# Fitting an antibody to a charged face of a Sporolactobacillus DNA-packaging protein

The site on this Sporolactobacillus DNA-packaging protein posed a problem of mixed charge. An acidic helix and loop lay alongside an arginine-bearing tail, with aromatic side chains nearby, and one antibody Fv had to suit them all. The binding verdicts here rest on how interfaces scored in predicted structures, so both are computed, not measured.

Target sequence: MSEPNELMTLDELKTRLGITDDSQNDKLQIDLDDAVAEACDWCHRDFYDSDGNPAMPEPIKKGITLLIKIDQSADPADAAVISESIGGMSQTFSADPTARYGRVHALWKPYRKVRFV

Starting Fv: VH: DVQLQESGPSLVKPSQTLSLTCSVTGDSYGSDIWSWIRKFPGNRLEYMGYVDYDGDTYYNPSLKSRISITRDTSKNQYYLDLNSVTTEDTATYYCANYAGRYWGQGTLVTVSA VL: DIVLTQSPATLSVTPGNSVSLSCRASQSIGVRLHWYQQKSHESPRLLIKYAYLRRSGIPSRFRGRGRGTRFRLSINSVETEDFGMYFCQQDKSEPLTFGGGTKLEIK

Co-folded model of the target and the binder:
């Protein structure tokens, strides 16, 4: 028995990652739930519409997928290269932590609410 | 990885100002909002306030006239000042990011004559 | 202020058994309910965000559910490291508030 992630399903994540077997489902579900929470926190939104239905935009889901790919990297240099490749950039090496997640945040930024206003 | 460390005095006299510093190291995962929370004897938690990435602050109305939260972004430090303390302000003080993923270890502050 | 009422105040359980902790909000908070664990002499540890999203490093035996005003944290097959305080917290409306806590202790 599990509580499915309403905002983005494990099947959606597996499809985007090209994963067809069930051998890593428990780990992938943990990673997915954590990444969805990060997106909601970063955007200051819960991504449910006015009727209470899940309504997570595609760029948020794309960023979640990218975040999981970046975090699966064992080498910080590889994580930075992965981020820049998805953005269409040539391979570059960066130690700047904001470069590691820069493409993720670029995908999410149009949906980020101002916390107070 | 992000680490938070509270520092400041452990004993403050009534009517004085309680001043604490939160030092942040490592890379936040896009979190720019830093909070102060305190835990009273008896396990009651109180959210005190925060400062956001634009420098705007929020203060719990119960503390509004006494609390100030400020920052020095060049040092990555965040400060709590609580004026005119009484023994009712004795608590363990925590800094944390707004989302609650990162917490300092907490510092016990006793207000006593 | 939104009041979060946690029950029971204390819950005694034998390791290996399952428990469910309750948090009730004084008004609807949608899914804006988060769960923390706090063991003696430690800082709060975030377990669950937005009612059901388990954070990285949190064992799968922890599960959250609920919406609106009624929320539960389930711990399947309690382990000895799970004993301690559990708090719910809301961020739907300022001031952000915490529940009074549930102490999970060995029976």
């Amino acid at each position: 028995m599990s509580e499915p992630n309403e905002l983005m399903t494990l099947d959606e994540l597996k499809t985007r990652l090209g994963i067809t077997d069930d051998s890593q489902n428990d780990k992938l579900q943990i990673d997915l739930d954590d990444a969805v929470a990060e997106a909601c926190d970063w955007c200051h939104r819960d991504f449910y519409d006015s009727d209470g239905n899940p309504a997570m935009p595609e760029p948020i889901k794309k960023g979640i997928t990218l975040l999981i790919k970046i975090d699966q990297s064992a080498d910080p240099a590889d994580a930075a290269v992965i981020s820049e490749s998805i953005g269409g950039m040539s391979q570059t090496f960066s130690a700047d932590p904001t470069a590691r997640y820069g493409r993720v945040h670029a995908l999410w930024k149009p949906y980020r609410k101002v916390r107070f206003v | 990885d992000v680490q938070l460390q509270e520092s400041g005095p452990s004993l403050v006299k009534p009517s004085q100002t309680l001043s604490l510093t939160c030092s942040v190291t490592g890379d936040s995962y896009g979190s720019d909002i830093w909070s102060w929370i305190r835990k009273f004897p008896g396990n009651r938690l109180e959210y005190m306030g925060y400062v956001d990435y634009d420098g705007d602050t929020y203060y719990n109305p119960s503390l509004k006239s006494r609390i100030s939260i400020t920052r020095d972004t060049s040092k990555n430090q965040y400060y709590l000042d609580l004026n005119s303390v009484t023994t009712e302000d004795t608590a363990t003080y925590y800094c944390a990011n707004y989302a609650g993923r990162y917490w300092g270890q907490g510092t016990l502050v006793t207000v006593s004559a | 202020d939104i009041v979060l009422t946690q029950s029971p105040a204390t819950l005694s359980v034998t390791p290996g058994n399952s428990v469910s902790l309750s948090c009730r909000a004084s008004q609807s908070i949608g899914v804006r309910l988060h769960w923390y664990q706090q063991k003696s002499h430690e800082s709060p540890r975030l377990l669950i965000k937005y009612a059901y999203l388990r954070r990285s490093g949190i064992p799968s035996r922890f599960r959250g559910r609920g919406r609106g005003t009624r929320f539960r944290l389930s711990i399947n097959s309690v382990e000895t490291e799970d004993f301690g305080m559990y708090f719910c917290q809301q961020d739907k409306s300022e001031p952000l508030t915490f529940g009074g806590g549930t102490k999970l202790e060995i029976k």

Heavy- and light-chain residues carry the prefixes H: and L:, and target residues have none. Numbering is sequential along each chain.

## The tail and the acidic helix

The first variant changed H:tyrosine 53 to aspartate, H:tyrosine 98 to tryptophan and L:valine 31 to proline. H:Tyr53 had grazed Arg112 and Val114, H:Tyr98 had hydrogen-bonded to Arg115, and L:Val31 had rested on Tyr48. Predicted binding was sharply reduced. No reliable pose emerged, and no single substitution could be blamed.

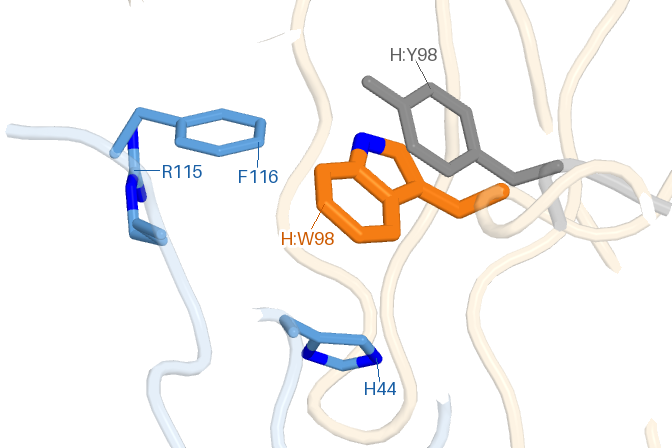
H:Tyrosine 98 to tryptophan near His44, Arg115 and Phe116, with the old side chain gray, the new orange and the target's residues blue. Here and below, any dashes link polar atoms that lie close in one sampled model; only those that persist from model to model count as bonds in the text.

Next came H:aspartate 32 to tryptophan, L:lysine 49 to tyrosine and L:arginine 55 to methionine. H:Asp32 had brushed Arg112, L:Lys49 had paired with Asp41, and L:Arg55 had formed salt bridges with Asp34, Glu38 and Asp41. The variant scored far below the starting design, still the current lead. Its placement was uncertain, but removing two cations from an acidic helix was a plausible cause.

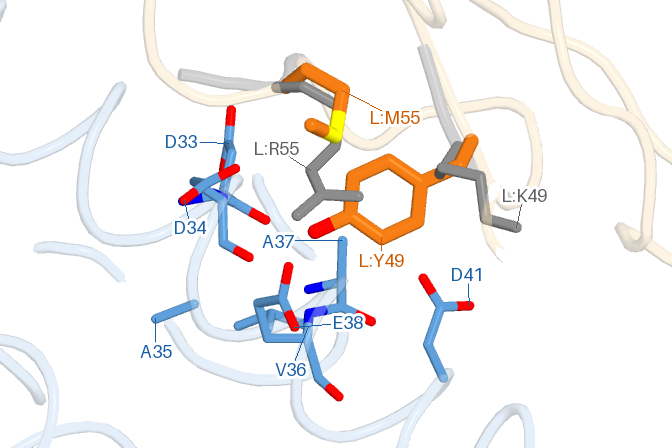
L:Arginine 55 to methionine and L:lysine 49 to tyrosine near Asp34, Glu38 and Asp41, overlaid on the earlier pose.

Another variant took H:glycine 30 to serine, H:tyrosine 58 to glutamate and L:tyrosine 52 to phenylalanine. The H:Gly30 backbone had hydrogen-bonded to Trp42 and Arg112, H:Tyr58 had lacked a steady partner, and L:Tyr52 had hydrogen-bonded to Tyr48. The modelled interface deteriorated. L:Phe52 lay against Asn5, while neither new heavy-chain residue held a contact, so the lost hydrogen bonds may have mattered.

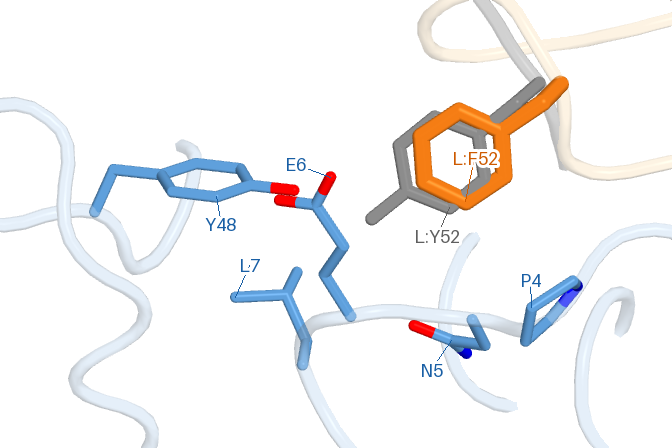
L:Tyrosine 52 to phenylalanine beside Asn5 and Tyr48.

H:Tryptophan 34 to leucine and H:glycine 100 to leucine, both at positions without steady target contacts, accompanied L:arginine 55 to glutamine, at the residue bridging three helix carboxylates. The set was predicted to diminish binding greatly and gave no dependable pose. Glutamine cannot form salt bridges, although the leucines might also have disturbed the antibody's own structure.

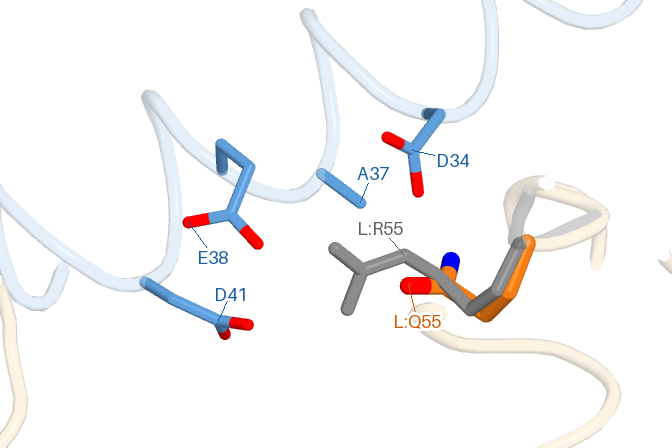
L:Arginine 55 to glutamine near Asp34, Glu38 and Asp41, superimposed on the earlier pose.

H:Tyrosine 98 to phenylalanine was paired with L:arginine 32 to serine. The tyrosine had hydrogen-bonded to Arg115, and the arginine had packed and formed a salt bridge with Asp46. Predicted binding fell steeply. The complex could not be placed with confidence, and losing either polar group could have contributed.

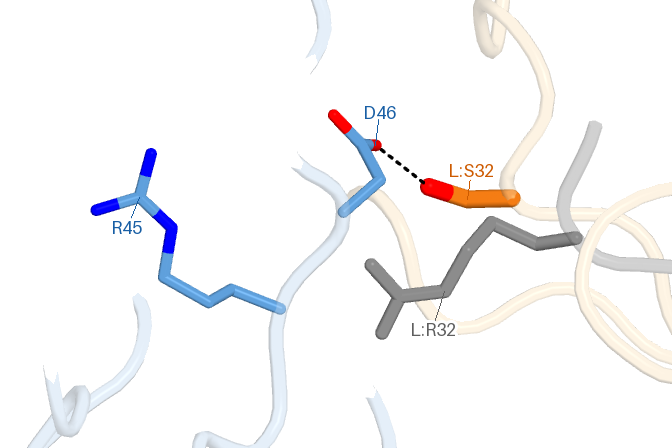
L:Arginine 32 to serine beside Arg45 and Asp46.

## Light-chain CDR2 and its surroundings

One variant combined H:aspartate 32 to serine, H:tyrosine 50 to phenylalanine and L:tyrosine 52 to aspartate. The original residues had touched Arg112 (lightly), Phe116 and Tyr48, respectively. It scored far below the current lead, with no trustworthy pose. A carboxylate near Glu6 may have been repelled, though that substitution was not isolated.

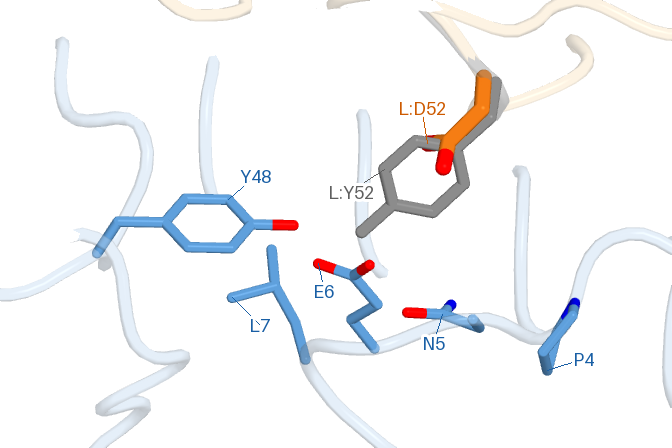
L:Tyrosine 52 to aspartate near Glu6 and Tyr48, laid onto the earlier pose.

H:Tyrosine 53 to proline, at the margin by Arg112, came with L:tyrosine 50 to arginine. L:Tyr50 had packed against Cys40, Asp41 and Asp46 and hydrogen-bonded to Asp41. The modelled interface deteriorated badly, leaving the pose unresolved. Positive charge may not have replaced the ring's fit, or proline may have distorted its loop.

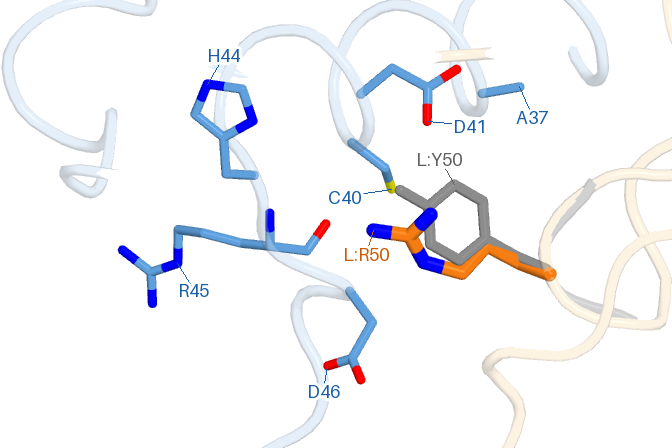
L:Tyrosine 50 to arginine near Cys40, Asp41 and Asp46, shown on the earlier pose.

The following variant changed H:tyrosine 58 to arginine, L:tyrosine 50 to histidine and L:tyrosine 52 to glutamate. Only the two light-chain rings had held steady contacts, around Asp41 and Tyr48. Predicted binding was greatly reduced, and no convincing complex formed. Shortening one ring while adding an acid beside an acidic surface was a possible explanation.

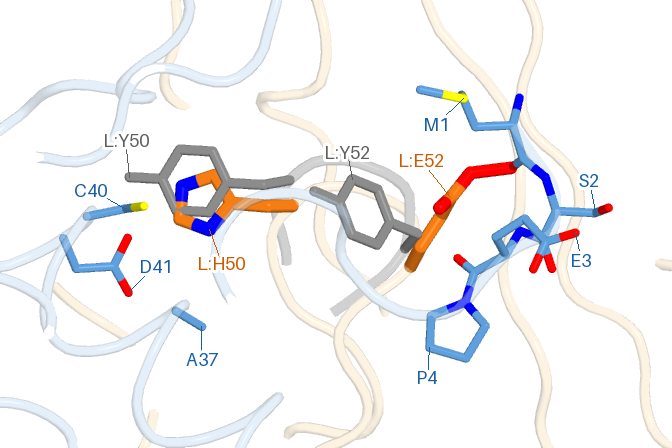
L:Tyrosine 50 to histidine and L:tyrosine 52 to glutamate near Glu3, Cys40 and Asp41.

## The heavy chain around Arg115

H:Tyrosine 98 to arginine, made alone, replaced the ring that had packed on and hydrogen-bonded to Arg115. Predicted binding improved, and this variant became the current lead. H:Arg98 sat close to the like charge of Arg115, H:Tyr50 gained a hydrogen bond to Arg115, and two light-chain hydrogen bonds disappeared. These contacts did not readily explain the gain, though extra positive charge may have suited the largely acidic target.

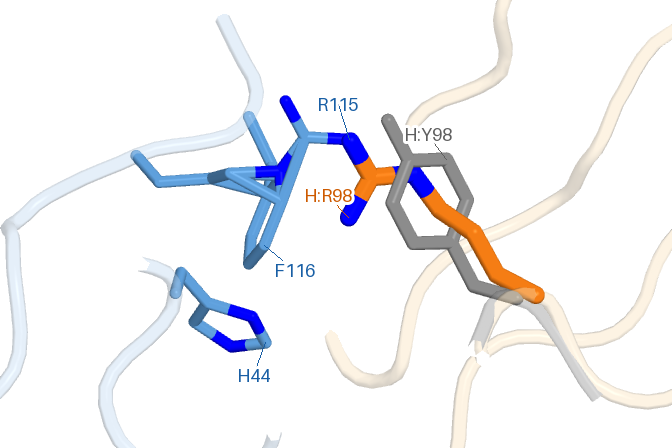
H:Tyrosine 98 to arginine beside His44, Arg115 and Phe116.

On that background came H:isoleucine 33 to glutamate and H:tyrosine 50 to aspartate. The isoleucine had packed on His44, and the tyrosine had both leaned on and hydrogen-bonded to Arg115. The pair was predicted to boost binding and was carried forward. Both carboxylates formed salt bridges with Arg115, and H:Glu33 also hydrogen-bonded to His44. Elsewhere H:Asp32 paired with Arg112, while L:Arg55 let go of Asp34. Surrounding Arg115 with acids probably helped, perhaps also by offsetting the nearby H:Arg98.

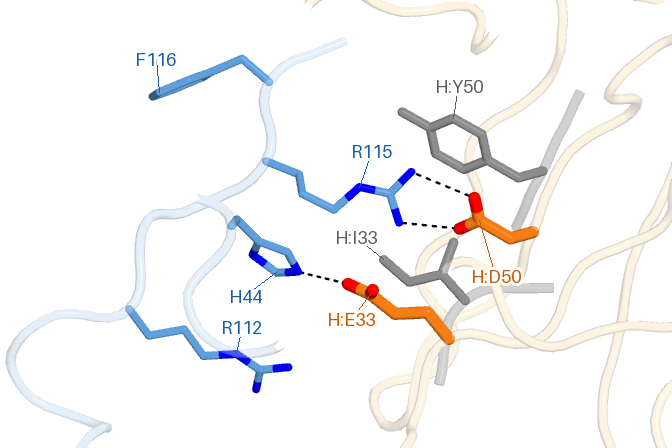
H:Isoleucine 33 to glutamate and H:tyrosine 50 to aspartate near His44 and Arg115.

H:Tyrosine 53 to glutamate altered a position that now had no steady target contact. Predicted binding was essentially unchanged, and the current lead stood. The glutamate found no partner either, suggesting that added acid needed a cation within reach to help.

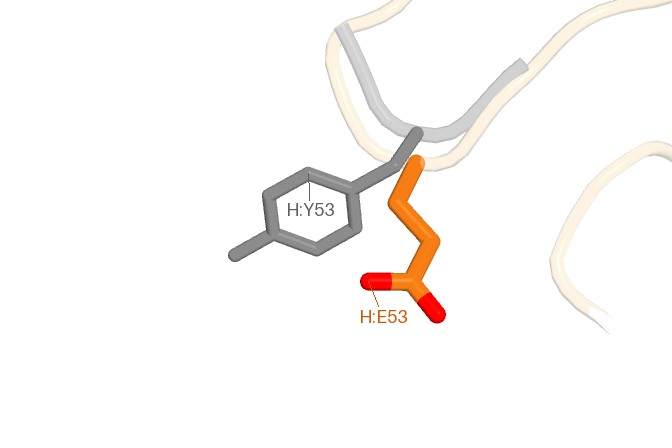
H:Tyrosine 53 to glutamate, with no target residue close enough to draw.

## Heavy-chain CDR1 and the interface rim

H:Glycine 30 to leucine, L:arginine 32 to isoleucine and L:serine 56 to glycine were tried together. H:Gly30 had only skimmed Trp42 and His105, L:Arg32 now simply packed on Asp46, and L:Ser56 lay against Asp34. The variant scored above the current lead and replaced it. In a shifted pose, H:Leu30 packed on Tyr101 and His105, L:Ile32 lay against Arg45 and Asp46, and the L:Gly56 backbone hydrogen-bonded to Asp34. L:Tyr50 gained a hydrogen bond to the Cys40 backbone. Added nonpolar packing was a likely benefit, but the credit could not be divided.

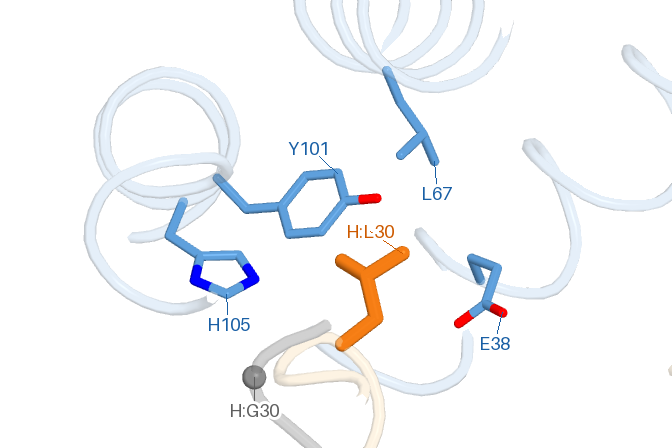
H:Glycine 30 to leucine near Tyr101 and His105.

H:Aspartate 27 to serine replaced a side chain in glancing contact with Pro97. The variant scored about level with the current lead and was not kept. Serine made no lasting contact, so this edge probably contributed little.

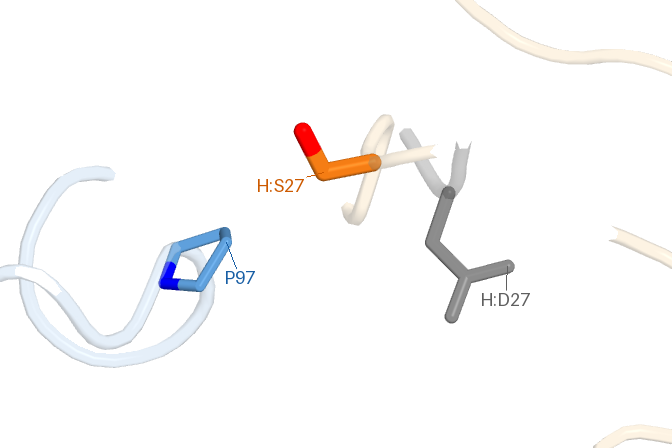
H:Aspartate 27 to serine near Pro97.

## Aromatic contacts across both chains

H:Tyrosine 58 to tryptophan joined L:tyrosine 50 to histidine and L:leucine 53 to asparagine. H:Tyr58 had by now settled on Arg115, Phe116 and Val117. L:Tyr50 had packed on Ala37 and hydrogen-bonded to Cys40 and Asp41, while L:Leu53 had covered Asp33, Val36 and Ala37. The modelled interface deteriorated severely. H:Trp58 lost Phe116, L:His50 kept some packing but no hydrogen bonds, and L:Asn53 reached only Asp33, hydrogen-bonding to its backbone. A looser hold on the helix probably accounted for much of the loss.

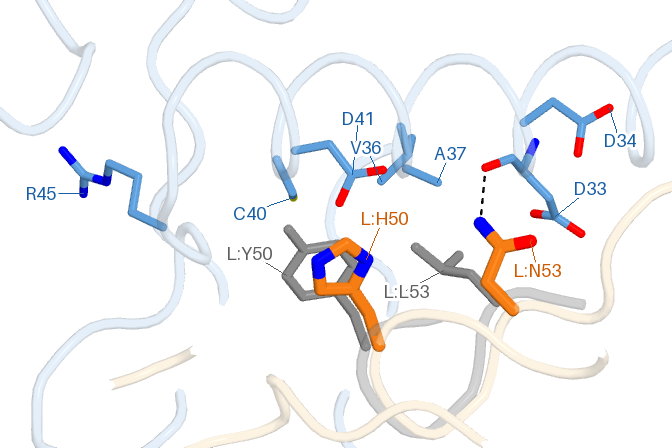
L:Tyrosine 50 to histidine and L:leucine 53 to asparagine along Asp33, Val36, Ala37, Cys40 and Asp41.

L:Tyrosine 52 to leucine removed a ring that had packed on Pro4 and Glu6 and hydrogen-bonded to the Leu7 backbone. Predicted binding held about steady, and the tyrosine was retained. Leucine touched Glu3, and L:Arg67 paired with Glu6, so rearranged contacts along the target's N-terminus apparently compensated.

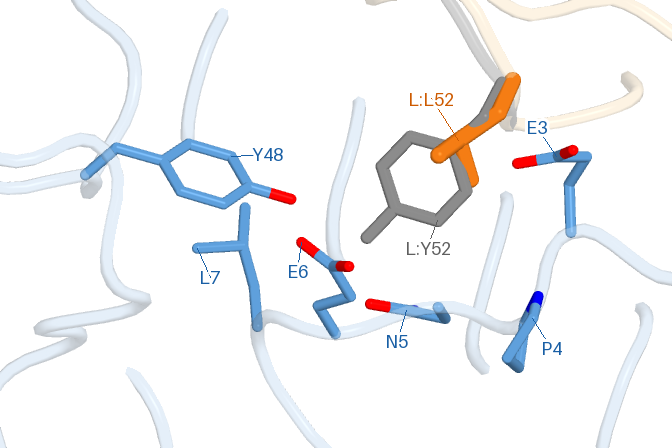
L:Tyrosine 52 to leucine near Glu3, Pro4, Glu6 and Leu7.

H:Arginine 98 to tyrosine restored the original residue where arginine had been packing against Arg115. The reversion was predicted to diminish binding and was dropped. Tyrosine packed on His44 and Arg115 without its former hydrogen bond, and several contacts elsewhere shifted. Arginine was thus preferred on two backgrounds, here perhaps because it complemented the binder's new carboxylates.

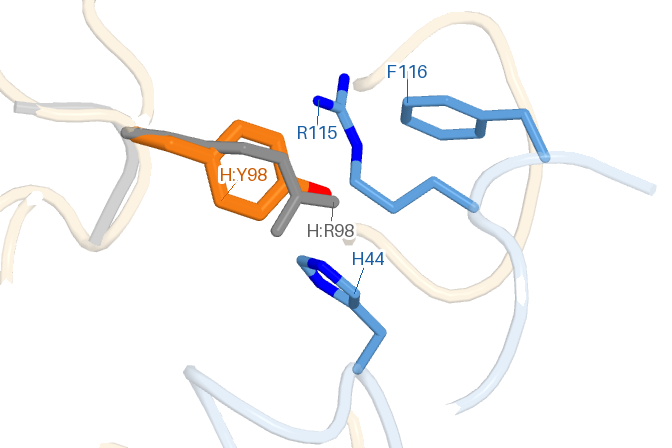
H:Arginine 98 to tyrosine beside His44, Arg115 and Phe116.

## What the target asked of a binder

The best design, with a confidently predicted interface, scored far above the start. It carried H:Leu30, H:Glu33, H:Asp50, H:Arg98, L:Ile32 and L:Gly56.

Final Fv: VH: DVQLQESGPSLVKPSQTLSLTCSVTGDSYLSDEWSWIRKFPGNRLEYMGDVDYDGDTYYNPSLKSRISITRDTSKNQYYLDLNSVTTEDTATYYCANRAGRYWGQGTLVTVSA VL: DIVLTQSPATLSVTPGNSVSLSCRASQSIGVILHWYQQKSHESPRLLIKYAYLRRGGIPSRFRGRGRGTRFRLSINSVETEDFGMYFCQQDKSEPLTFGGGTKLEIK

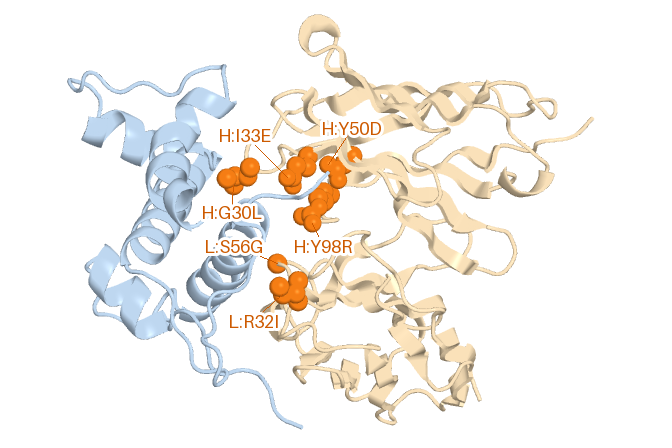
The final complex, with the target pale blue, the binder pale orange and side chains that differ from the start as orange spheres.

At the tail, the predictions favored acids at H:33 and H:50 around Arg115, with arginine at H:98 and H:Tyr58 resting on the terminal residues. At the acidic helix, the favored design kept L:Lys49 and H:Arg101 for salt bridges, L:Tyr50 for packing and hydrogen bonds, and L:Leu53 over Val36 and Ala37. Aliphatic side chains at H:30 and L:32, with glycine at L:56, were favored as a set. H:27 and H:53 each tolerated a polar substitution, and L:52 accepted leucine.

The predictions argued against replacing L:Tyr50, neutralizing the cations facing the helix, or putting an acid at L:52. Those warnings all came from combined substitutions, so they applied less certainly to any one residue than did the preference for arginine over tyrosine at H:98.